# Substitutions in an antibody Fv against a DUF433 domain-containing protein

The starting design is an antibody Fv, a pair of heavy and light variable domains, directed at a DUF433 domain-containing protein.

Target sequence: MPTLTDISTLIVSTPGTCGGRPRIANTRITVQYIVNEIKSGITPEEIIEDKPFLTIAGIYTALAYYYANKESLDIQFARYQEECQRLEAEYKTNY

Starting design: VH: QITLKESGPTLVKPTQTLTLTCTFSGFSLTTFPIVISWIRQPPGKALEWLASIGWRGKEFYNPSLKSRLTVTKDTSKNQVVLTMTNMDPVDTATYYCARADYAPFDYWGQGTLVTVSS VL: DIQMTQSPSSLSTSVGDRVTITCRASQDILIHIAWYQQKPGKAPKLLIYDASTLESGVASRFSGSGSGTDFTFTISSLQPEDVATYFCQQYEDWPWTFGQGTKLEIK

Computed backbone of the complex, before any changes:
Amino acid sequence: MPTLTDISTLIVSTPGTCGGRPRIANTRITVQYIVNEIKSGITPEEIIEDKPFLTIAGIYTALAYYYANKESLDIQFARYQEECQRLEAEYKTNY
Amino acid sequence: QITLKESGPTLVKPTQTLTLTCTFSGFSLTTFPIVISWIRQPPGKALEWLASIGWRGKEFYNPSLKSRLTVTKDTSKNQVVLTMTNMDPVDTATYYCARADYAPFDYWGQGTLVTVSS
Amino acid sequence: DIQMTQSPSSLSTSVGDRVTITCRASQDILIHIAWYQQKPGKAPKLLIYDASTLESGVASRFSGSGSGTDFTFTISSLQPEDVATYFCQQYEDWPWTFGQGTKLEIK
Repeated sequence: MPTLTDISTLIVSTPGTCGGRPRIANTRITVQYIVNEIKSGITPEEIIEDKPFLTIAGIYTALAYYYANKESLDIQFARYQEECQRLEAEYKTNY
Repeated sequence: QITLKESGPTLVKPTQTLTLTCTFSGFSLTTFPIVISWIRQPPGKALEWLASIGWRGKEFYNPSLKSRLTVTKDTSKNQVVLTMTNMDPVDTATYYCARADYAPFDYWGQGTLVTVSS
Repeated sequence: DIQMTQSPSSLSTSVGDRVTITCRASQDILIHIAWYQQKPGKAPKLLIYDASTLESGVASRFSGSGSGTDFTFTISSLQPEDVATYFCQQYEDWPWTFGQGTKLEIK
């Protein structure tokens, strides 16, 4: 019998990688990226067409991970966006 | 069972347009996530990816060659066609078609040598 | 474009020897590297993908390792049928690029 995949291994968070945000294992593709693409109407198959190292399982696990943790992740993503805007503003002020 | 075979001219003159056909069997071009690609190998040199066409018909081109390349498919004939314009002797190479199915190229044709010379 | 630098360019060793070939990527490609075997007059054959995953039907003496920019391909015990050119390919970013190859011969 083939071994079943533990789907919890498909999403990882690594300090210093992608700001520590959850991502698909062995990729730089964050859960946030997948969620944003899907919300904009792009299908999982379309995402893979442009990034062929992704799997359909990785994409659907990222979506499940997001919706299971939606409140926490929405806060995390907003804080990340605010930090990026703050750093951009500091750069423009100093130059 | 899965096979791919390249066909077309083996000798072209400089400035002519090359047209190569990849005929395959054992799978369908419409099957997610199948991609068919054209890859060439000049004598004694590294392989170079040229173009790909996916299960939805989306086309991808090597940016360095994009203006010279067109890839199309005919799903009913199990064929993918590469057209390369303005051929030059530096384009002499063995041309391969290859299949990708999630992984990198898992099946290749035997290749066809195309010589560009006066 | 991501450059793949492969070494050595050629290698001659004996049956039963361990063979090691390396590829270095000019940018971090995580694990998205494949290794191919190409025998004279033949099409390339996929051996390994995702750095270390053995393609179905490929002999277990072939292996791969590495992540990031430095990758290693190994034949644990060279067999006579392994005479070929071996090359790597990255598929992390467009355009997909290949190493120039390592010609492997038996003394």

All structures and outcomes here are computed predictions, untested by experiment. Residues are numbered sequentially along each chain, not by an antibody convention.

The heavy chain sits against a helical, largely acidic surface. Heavy Phe32 and Trp55 lie on target Glu45 and Ile48, while heavy Arg56 and Lys58 form salt bridges with the cluster of target Glu46, Glu49 and Asp50. The light chain covers the neighboring target loops, which carry Asn26, Thr27, Arg28, Pro52 and Phe53.

Each mutant is compared with the parent sequence, the best design up to that point. A substitution is carried forward only when it improves on that parent.

## 1. Light His32 to methionine

Methionine in place of light His32, in CDR-L1, gives a far poorer predicted binder. The histidine hydrogen-bonds to the backbone of target Asn26 and rests against target Phe53. Methionine has neither a ring nor a side-chain hydrogen-bond donor, which may explain the loss, although the mutant cannot be placed reliably on the target.

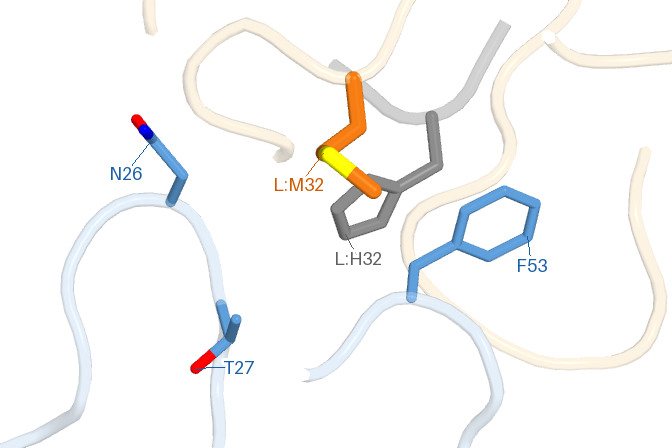
Light His32 (gray) and the methionine replacing it (orange), with target Asn26, Thr27 and Phe53 (blue). Throughout, dashed lines are the polar contacts of just the one model drawn; the text goes by what most predictions agree on, which may be fewer bonds.

## 2. Light His32 to serine

With serine in place of light His32, the Fv is again a far poorer predicted binder. Its position on the target is uncertain. Serine can form hydrogen bonds, but it is probably too short to reach target Asn26 or cover Phe53 as histidine does.

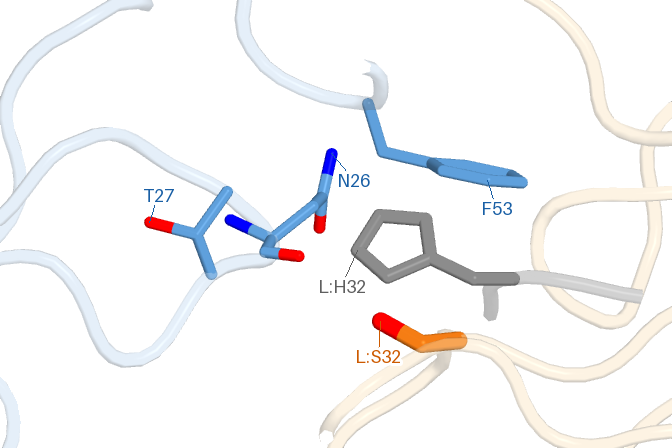
Serine in place of light His32, with target Asn26, Thr27 and Phe53.

## 3. Light His32 to tyrosine

Tyrosine in place of light His32 makes a poorer predicted binder. Tyrosine offers both a ring and a polar group, which may be why it costs less than methionine or serine. No dependable arrangement of the complex emerges to show whether it still meets target Asn26 and Phe53.

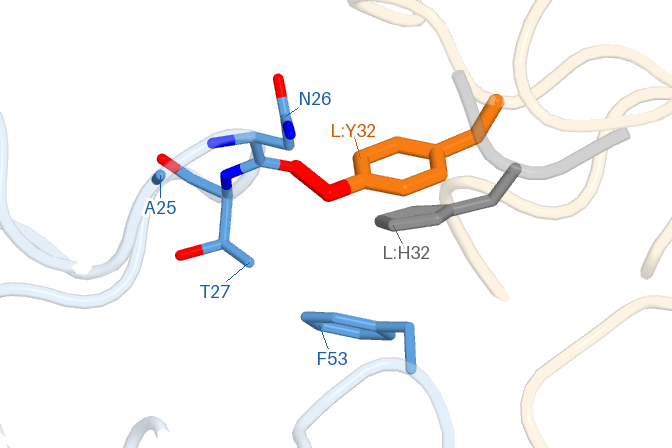
Tyrosine in place of light His32, with target Ala25, Asn26, Thr27 and Phe53.

## 4. Light Glu92 to tyrosine

A poorer predicted binder results from tyrosine in place of light Glu92, in CDR-L3. The glutamate forms a salt bridge with target Arg28, which a neutral tyrosine cannot reproduce. Loss of that pairing is a plausible cause, but the new contacts are too uncertain to describe.

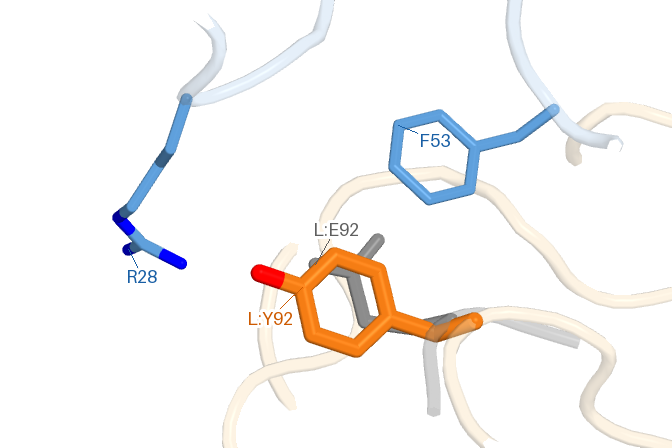
Tyrosine in place of light Glu92, with target Arg28 and Phe53.

## 5. Heavy Phe60 to lysine

Lysine in place of heavy Phe60, in CDR-H2, gives a better predicted binder. The phenylalanine lies against target Glu49, whereas the lysine forms a salt bridge with target Asp50. A flexible, positive side chain probably suits this acidic patch better than a hydrophobic ring.

Other contacts shift too, so the gain may have several sources. Heavy Lys58 gives up its own bridge to Asp50, and heavy Trp55 leaves target Ile48 and Glu49. Heavy Tyr102 now meets target Ile48 and Leu54, and heavy Ala103 meets target Pro52. This mutant becomes the parent sequence.

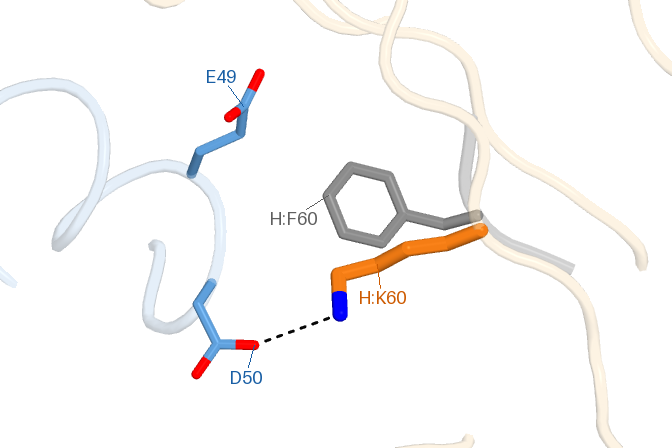
Lysine in place of heavy Phe60, with target Glu49 and Asp50.

## 6. Light His32 to valine

The mutant with valine in place of light His32 is a far poorer predicted binder. Valine still touches target Phe53, but its side chain cannot hydrogen-bond to the backbone of target Asn26. Hydrophobic contact alone appears insufficient here, even with heavy Trp55 returning to target Glu49.

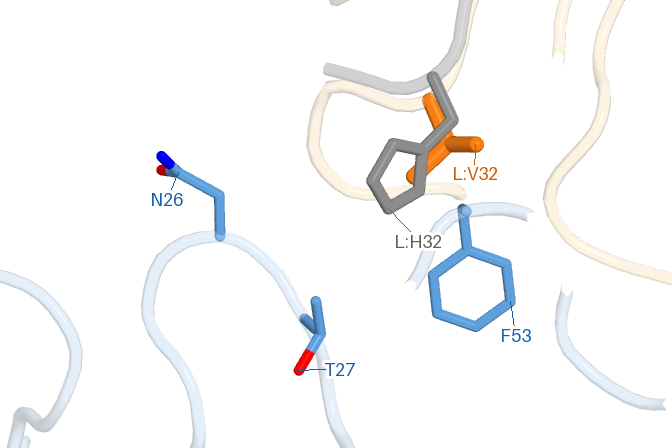
Valine in place of light His32, with target Asn26, Thr27 and Phe53.

## 7. Heavy Phe32 to valine

Valine in place of heavy Phe32, in CDR-H1, yields a far poorer predicted binder. The ring spans target Glu45, Ile48 and Ile56, while valine reaches only Glu45. Contacts with target Pro52 and Leu54 are also lost elsewhere. New ones, including heavy Pro33 against Ile48, apparently cannot replace the ring's cover of the isoleucines.

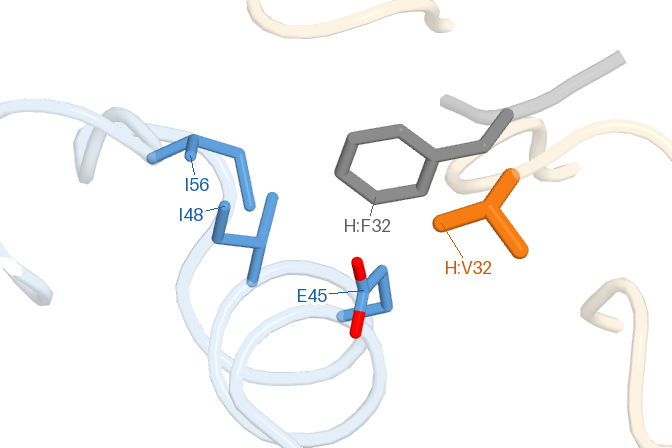
Valine in place of heavy Phe32, with target Glu45, Ile48 and Ile56.

## 8. Light Asp28 to tryptophan

Putting tryptophan in place of light Asp28, in CDR-L1, produces a far poorer predicted binder. The aspartate lies against target Arg28 and pairs with its charge. Tryptophan is neutral and much larger, so it may crowd this loop, though the modelled complex is too uncertain to confirm that.

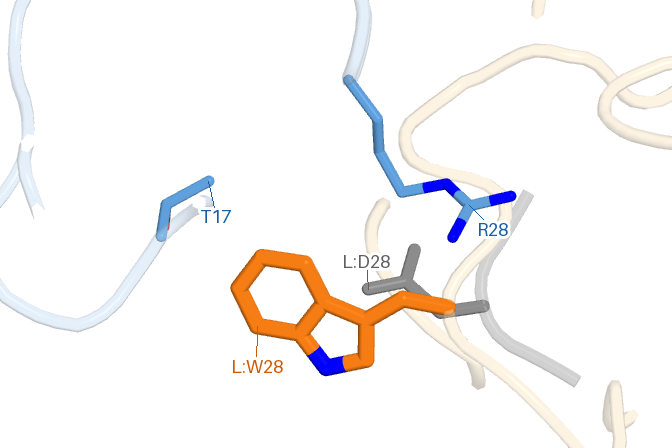
Tryptophan in place of light Asp28, with target Thr17 and Arg28.

## 9. Heavy Phe32 to methionine

With methionine in place of heavy Phe32, the Fv is a poorer predicted binder. Methionine keeps the contacts with target Glu45 and Ile56 but misses Ile48. Heavy Trp55 picks up target Ile48 and Glu49, while heavy Ala103 leaves target Pro52. The order of phenylalanine, then methionine, then valine suggests that this position rewards broad hydrophobic coverage.

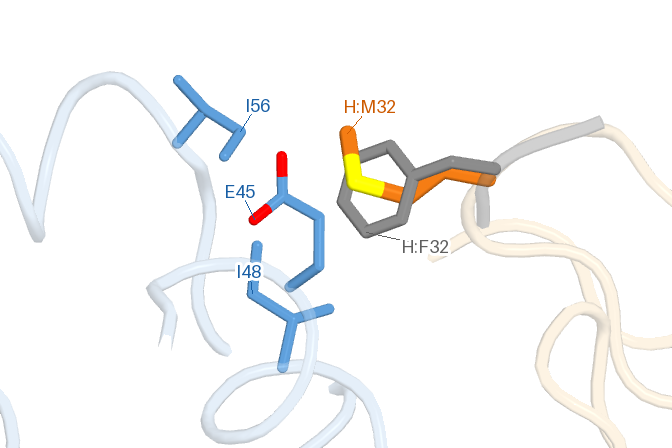
Methionine in place of heavy Phe32, with target Glu45, Ile48 and Ile56.

## 10. Heavy Tyr102 to glycine

Glycine in place of heavy Tyr102, in CDR-H3, makes a better predicted binder. The tyrosine contacts target Ile48, Leu54 and Thr55, whereas glycine only grazes target Pro52. Heavy Trp55 regains target Glu49, but the contacts alone do not explain the improvement. Less bulk or a freer backbone may let the loop settle more comfortably. Gly102 joins Lys60 in the heavy chain of the parent sequence.

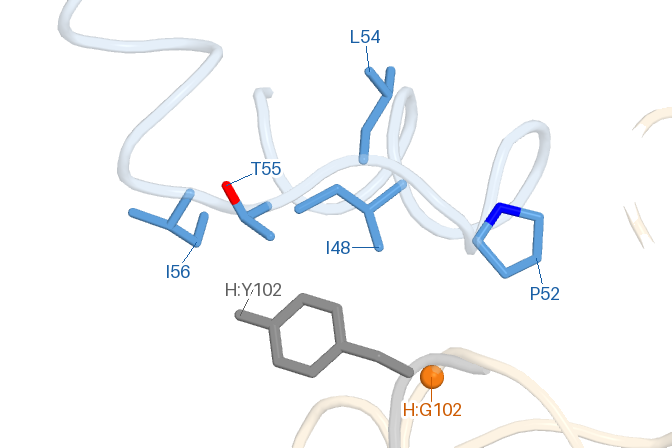
Glycine in place of heavy Tyr102, with target Ile48, Pro52, Leu54, Thr55 and Ile56.

## 11. Heavy Trp55 to tyrosine

Tyrosine in place of heavy Trp55, in CDR-H2, gives a poorer predicted binder. Tryptophan lies across target Glu45 and Glu49. Tyrosine scarcely reaches Glu49, and heavy Lys58 loses contact with that residue. The broader indole ring probably covers the carbon portions of these glutamates more fully.

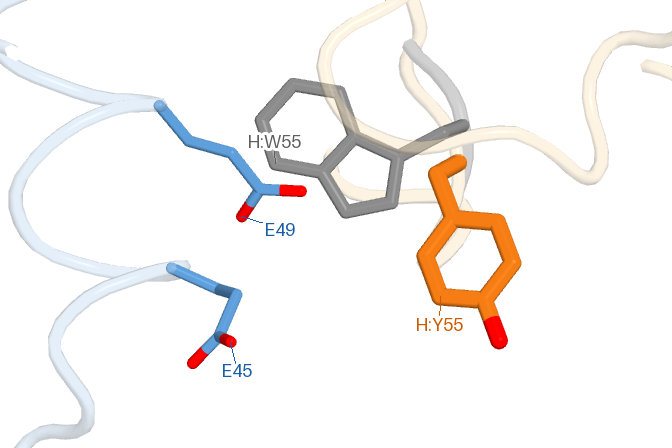
Tyrosine in place of heavy Trp55, with target Glu45 and Glu49.

## 12. Light Trp94 to phenylalanine

A far poorer predicted binder follows from phenylalanine in place of light Trp94, in CDR-L3. In the parent sequence, the tryptophan hydrogen-bonds to the backbone of target Asp50 and rests on target Pro52. Phenylalanine only brushes these residues and Glu49. It lacks both the indole NH and the larger ring surface, and either loss could contribute.

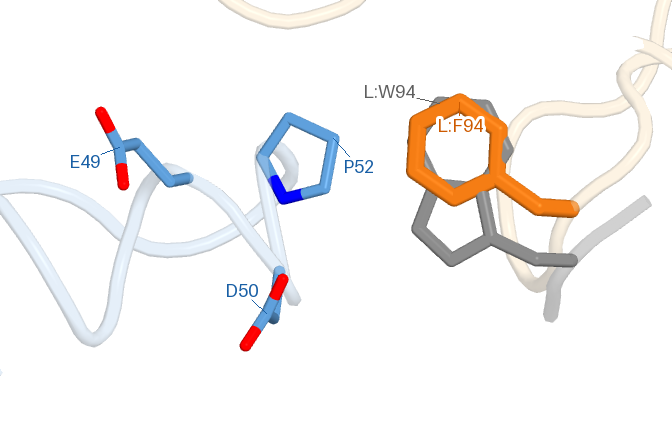
Phenylalanine in place of light Trp94, with target Glu49, Asp50 and Pro52.

## 13. Light Leu30 to valine

The mutant with valine in place of light Leu30, in CDR-L1, is a better predicted binder. Valine keeps leucine's contacts with target Thr27 and Arg28 and adds Asn26. Light His32 now also touches Thr27, and light Glu92 meets target Phe53. The shorter side chain may let the light chain sit closer to the target loops. Light Val30 enters the parent sequence.

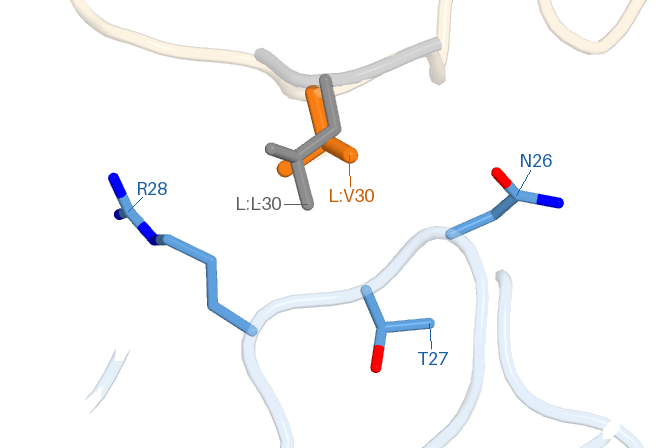
Valine in place of light Leu30, with target Asn26, Thr27 and Arg28.

## 14. Light Asp28 to threonine

Threonine in place of light Asp28 gives a comparable predicted binder. It stays against target Arg28 without the salt bridge. Meanwhile heavy Trp55 gains a hydrogen bond to target Glu45, and heavy Arg56 settles against target Glu49. Either the charge matters little or these gains offset its loss, so bulk seems the likelier problem with tryptophan in mutant 8. The parent sequence keeps aspartate.

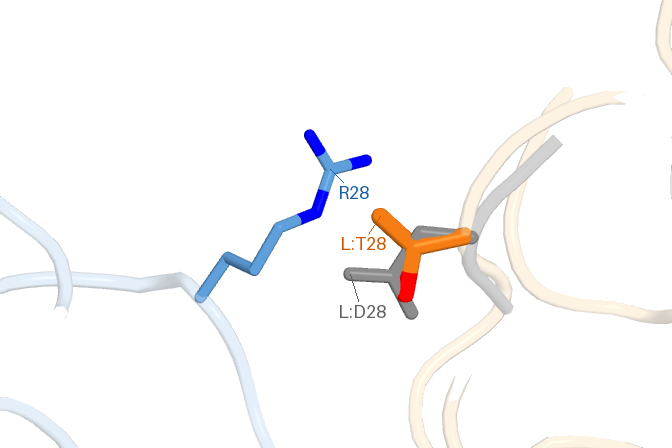
Threonine in place of light Asp28, with target Arg28.

## 15. Heavy Pro33 to lysine

With lysine in place of heavy Pro33, in CDR-H1, the Fv is about as good a predicted binder as before. Proline makes no consistent contact with the target, whereas lysine reaches target Ile48. Heavy Trp55 also gains Ile48, and heavy Arg56 comes to lie against target Glu49. Added contacts evidently need not improve a design, and the proline stays.

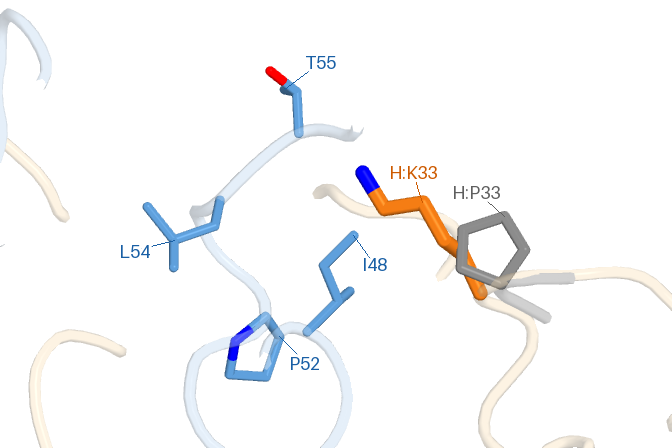
Lysine in place of heavy Pro33, with target Ile48, Pro52, Leu54 and Thr55.

## 16. Light His32 to tyrosine in the current parent sequence

Tyrosine in place of light His32 makes a poorer predicted binder, as it does in mutant 3. Here it keeps the hydrogen bond to the backbone of target Asn26 and the contact with Phe53, but loses Thr27. Light Tyr91 and Glu92 come away from target Phe53, and light Val30 from target Arg28. That arginine gains a backbone hydrogen bond with light Asp28 and a salt bridge with light Glu92. The longer side chain seems to make histidine's hydrogen bond at the expense of its neighbors' packing.

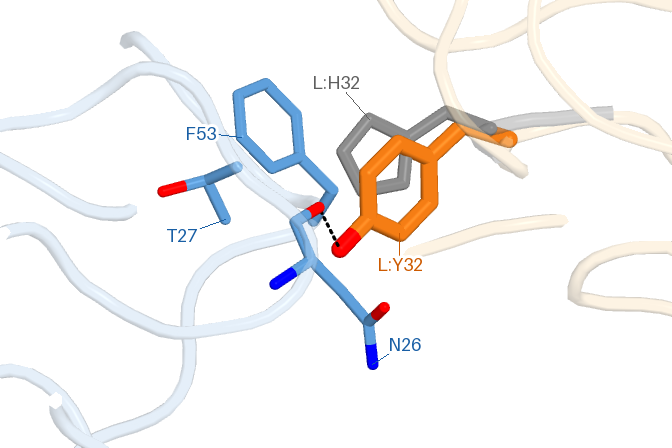
Tyrosine in place of light His32, with target Asn26, Thr27 and Phe53.

## The best design

The best design is mutant 13, which combines heavy Lys60, heavy Gly102 and light Val30. It is a far better predicted binder than the starting design, and its interface is modelled with moderate confidence.

Final sequence: VH: QITLKESGPTLVKPTQTLTLTCTFSGFSLTTFPIVISWIRQPPGKALEWLASIGWRGKEKYNPSLKSRLTVTKDTSKNQVVLTMTNMDPVDTATYYCARADGAPFDYWGQGTLVTVSS VL: DIQMTQSPSSLSTSVGDRVTITCRASQDIVIHIAWYQQKPGKAPKLLIYDASTLESGVASRFSGSGSGTDFTFTISSLQPEDVATYFCQQYEDWPWTFGQGTKLEIK

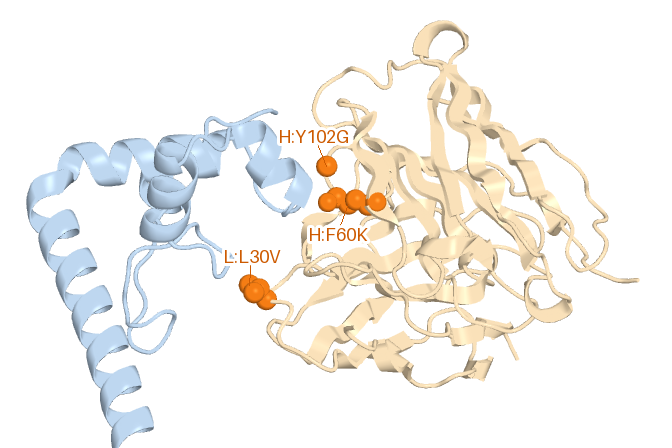
The whole final complex, with the target in pale blue, the Fv in pale orange and the side chains that differ from the start as orange spheres.

## What this target wants from a binder

On the target's helical surface, the predictions favor large aromatic side chains: heavy Phe32 across target Glu45, Ile48 and Ile56, and heavy Trp55 over target Glu45 and Glu49. Positive residues appear to suit the acidic surroundings, where heavy Arg56 pairs with Glu49. Lysine is preferred to phenylalanine at heavy position 60, although its salt bridge does not persist in the final model.

At the target loops, the predictions favor rings that both pack and hydrogen-bond to the backbone. Light His32 does this at target Phe53 and Asn26, and light Trp94 at target Pro52 and Asp50. Glutamate is preferred to tyrosine at light position 92. Elsewhere, compact residues fare best: glycine at heavy 102, valine at light 30, and aspartate or threonine at light 28.

The predictions argue against shrinking heavy Phe32, heavy Trp55 or light Trp94, against replacing light His32, and against placing bulky aromatics beside target Arg28.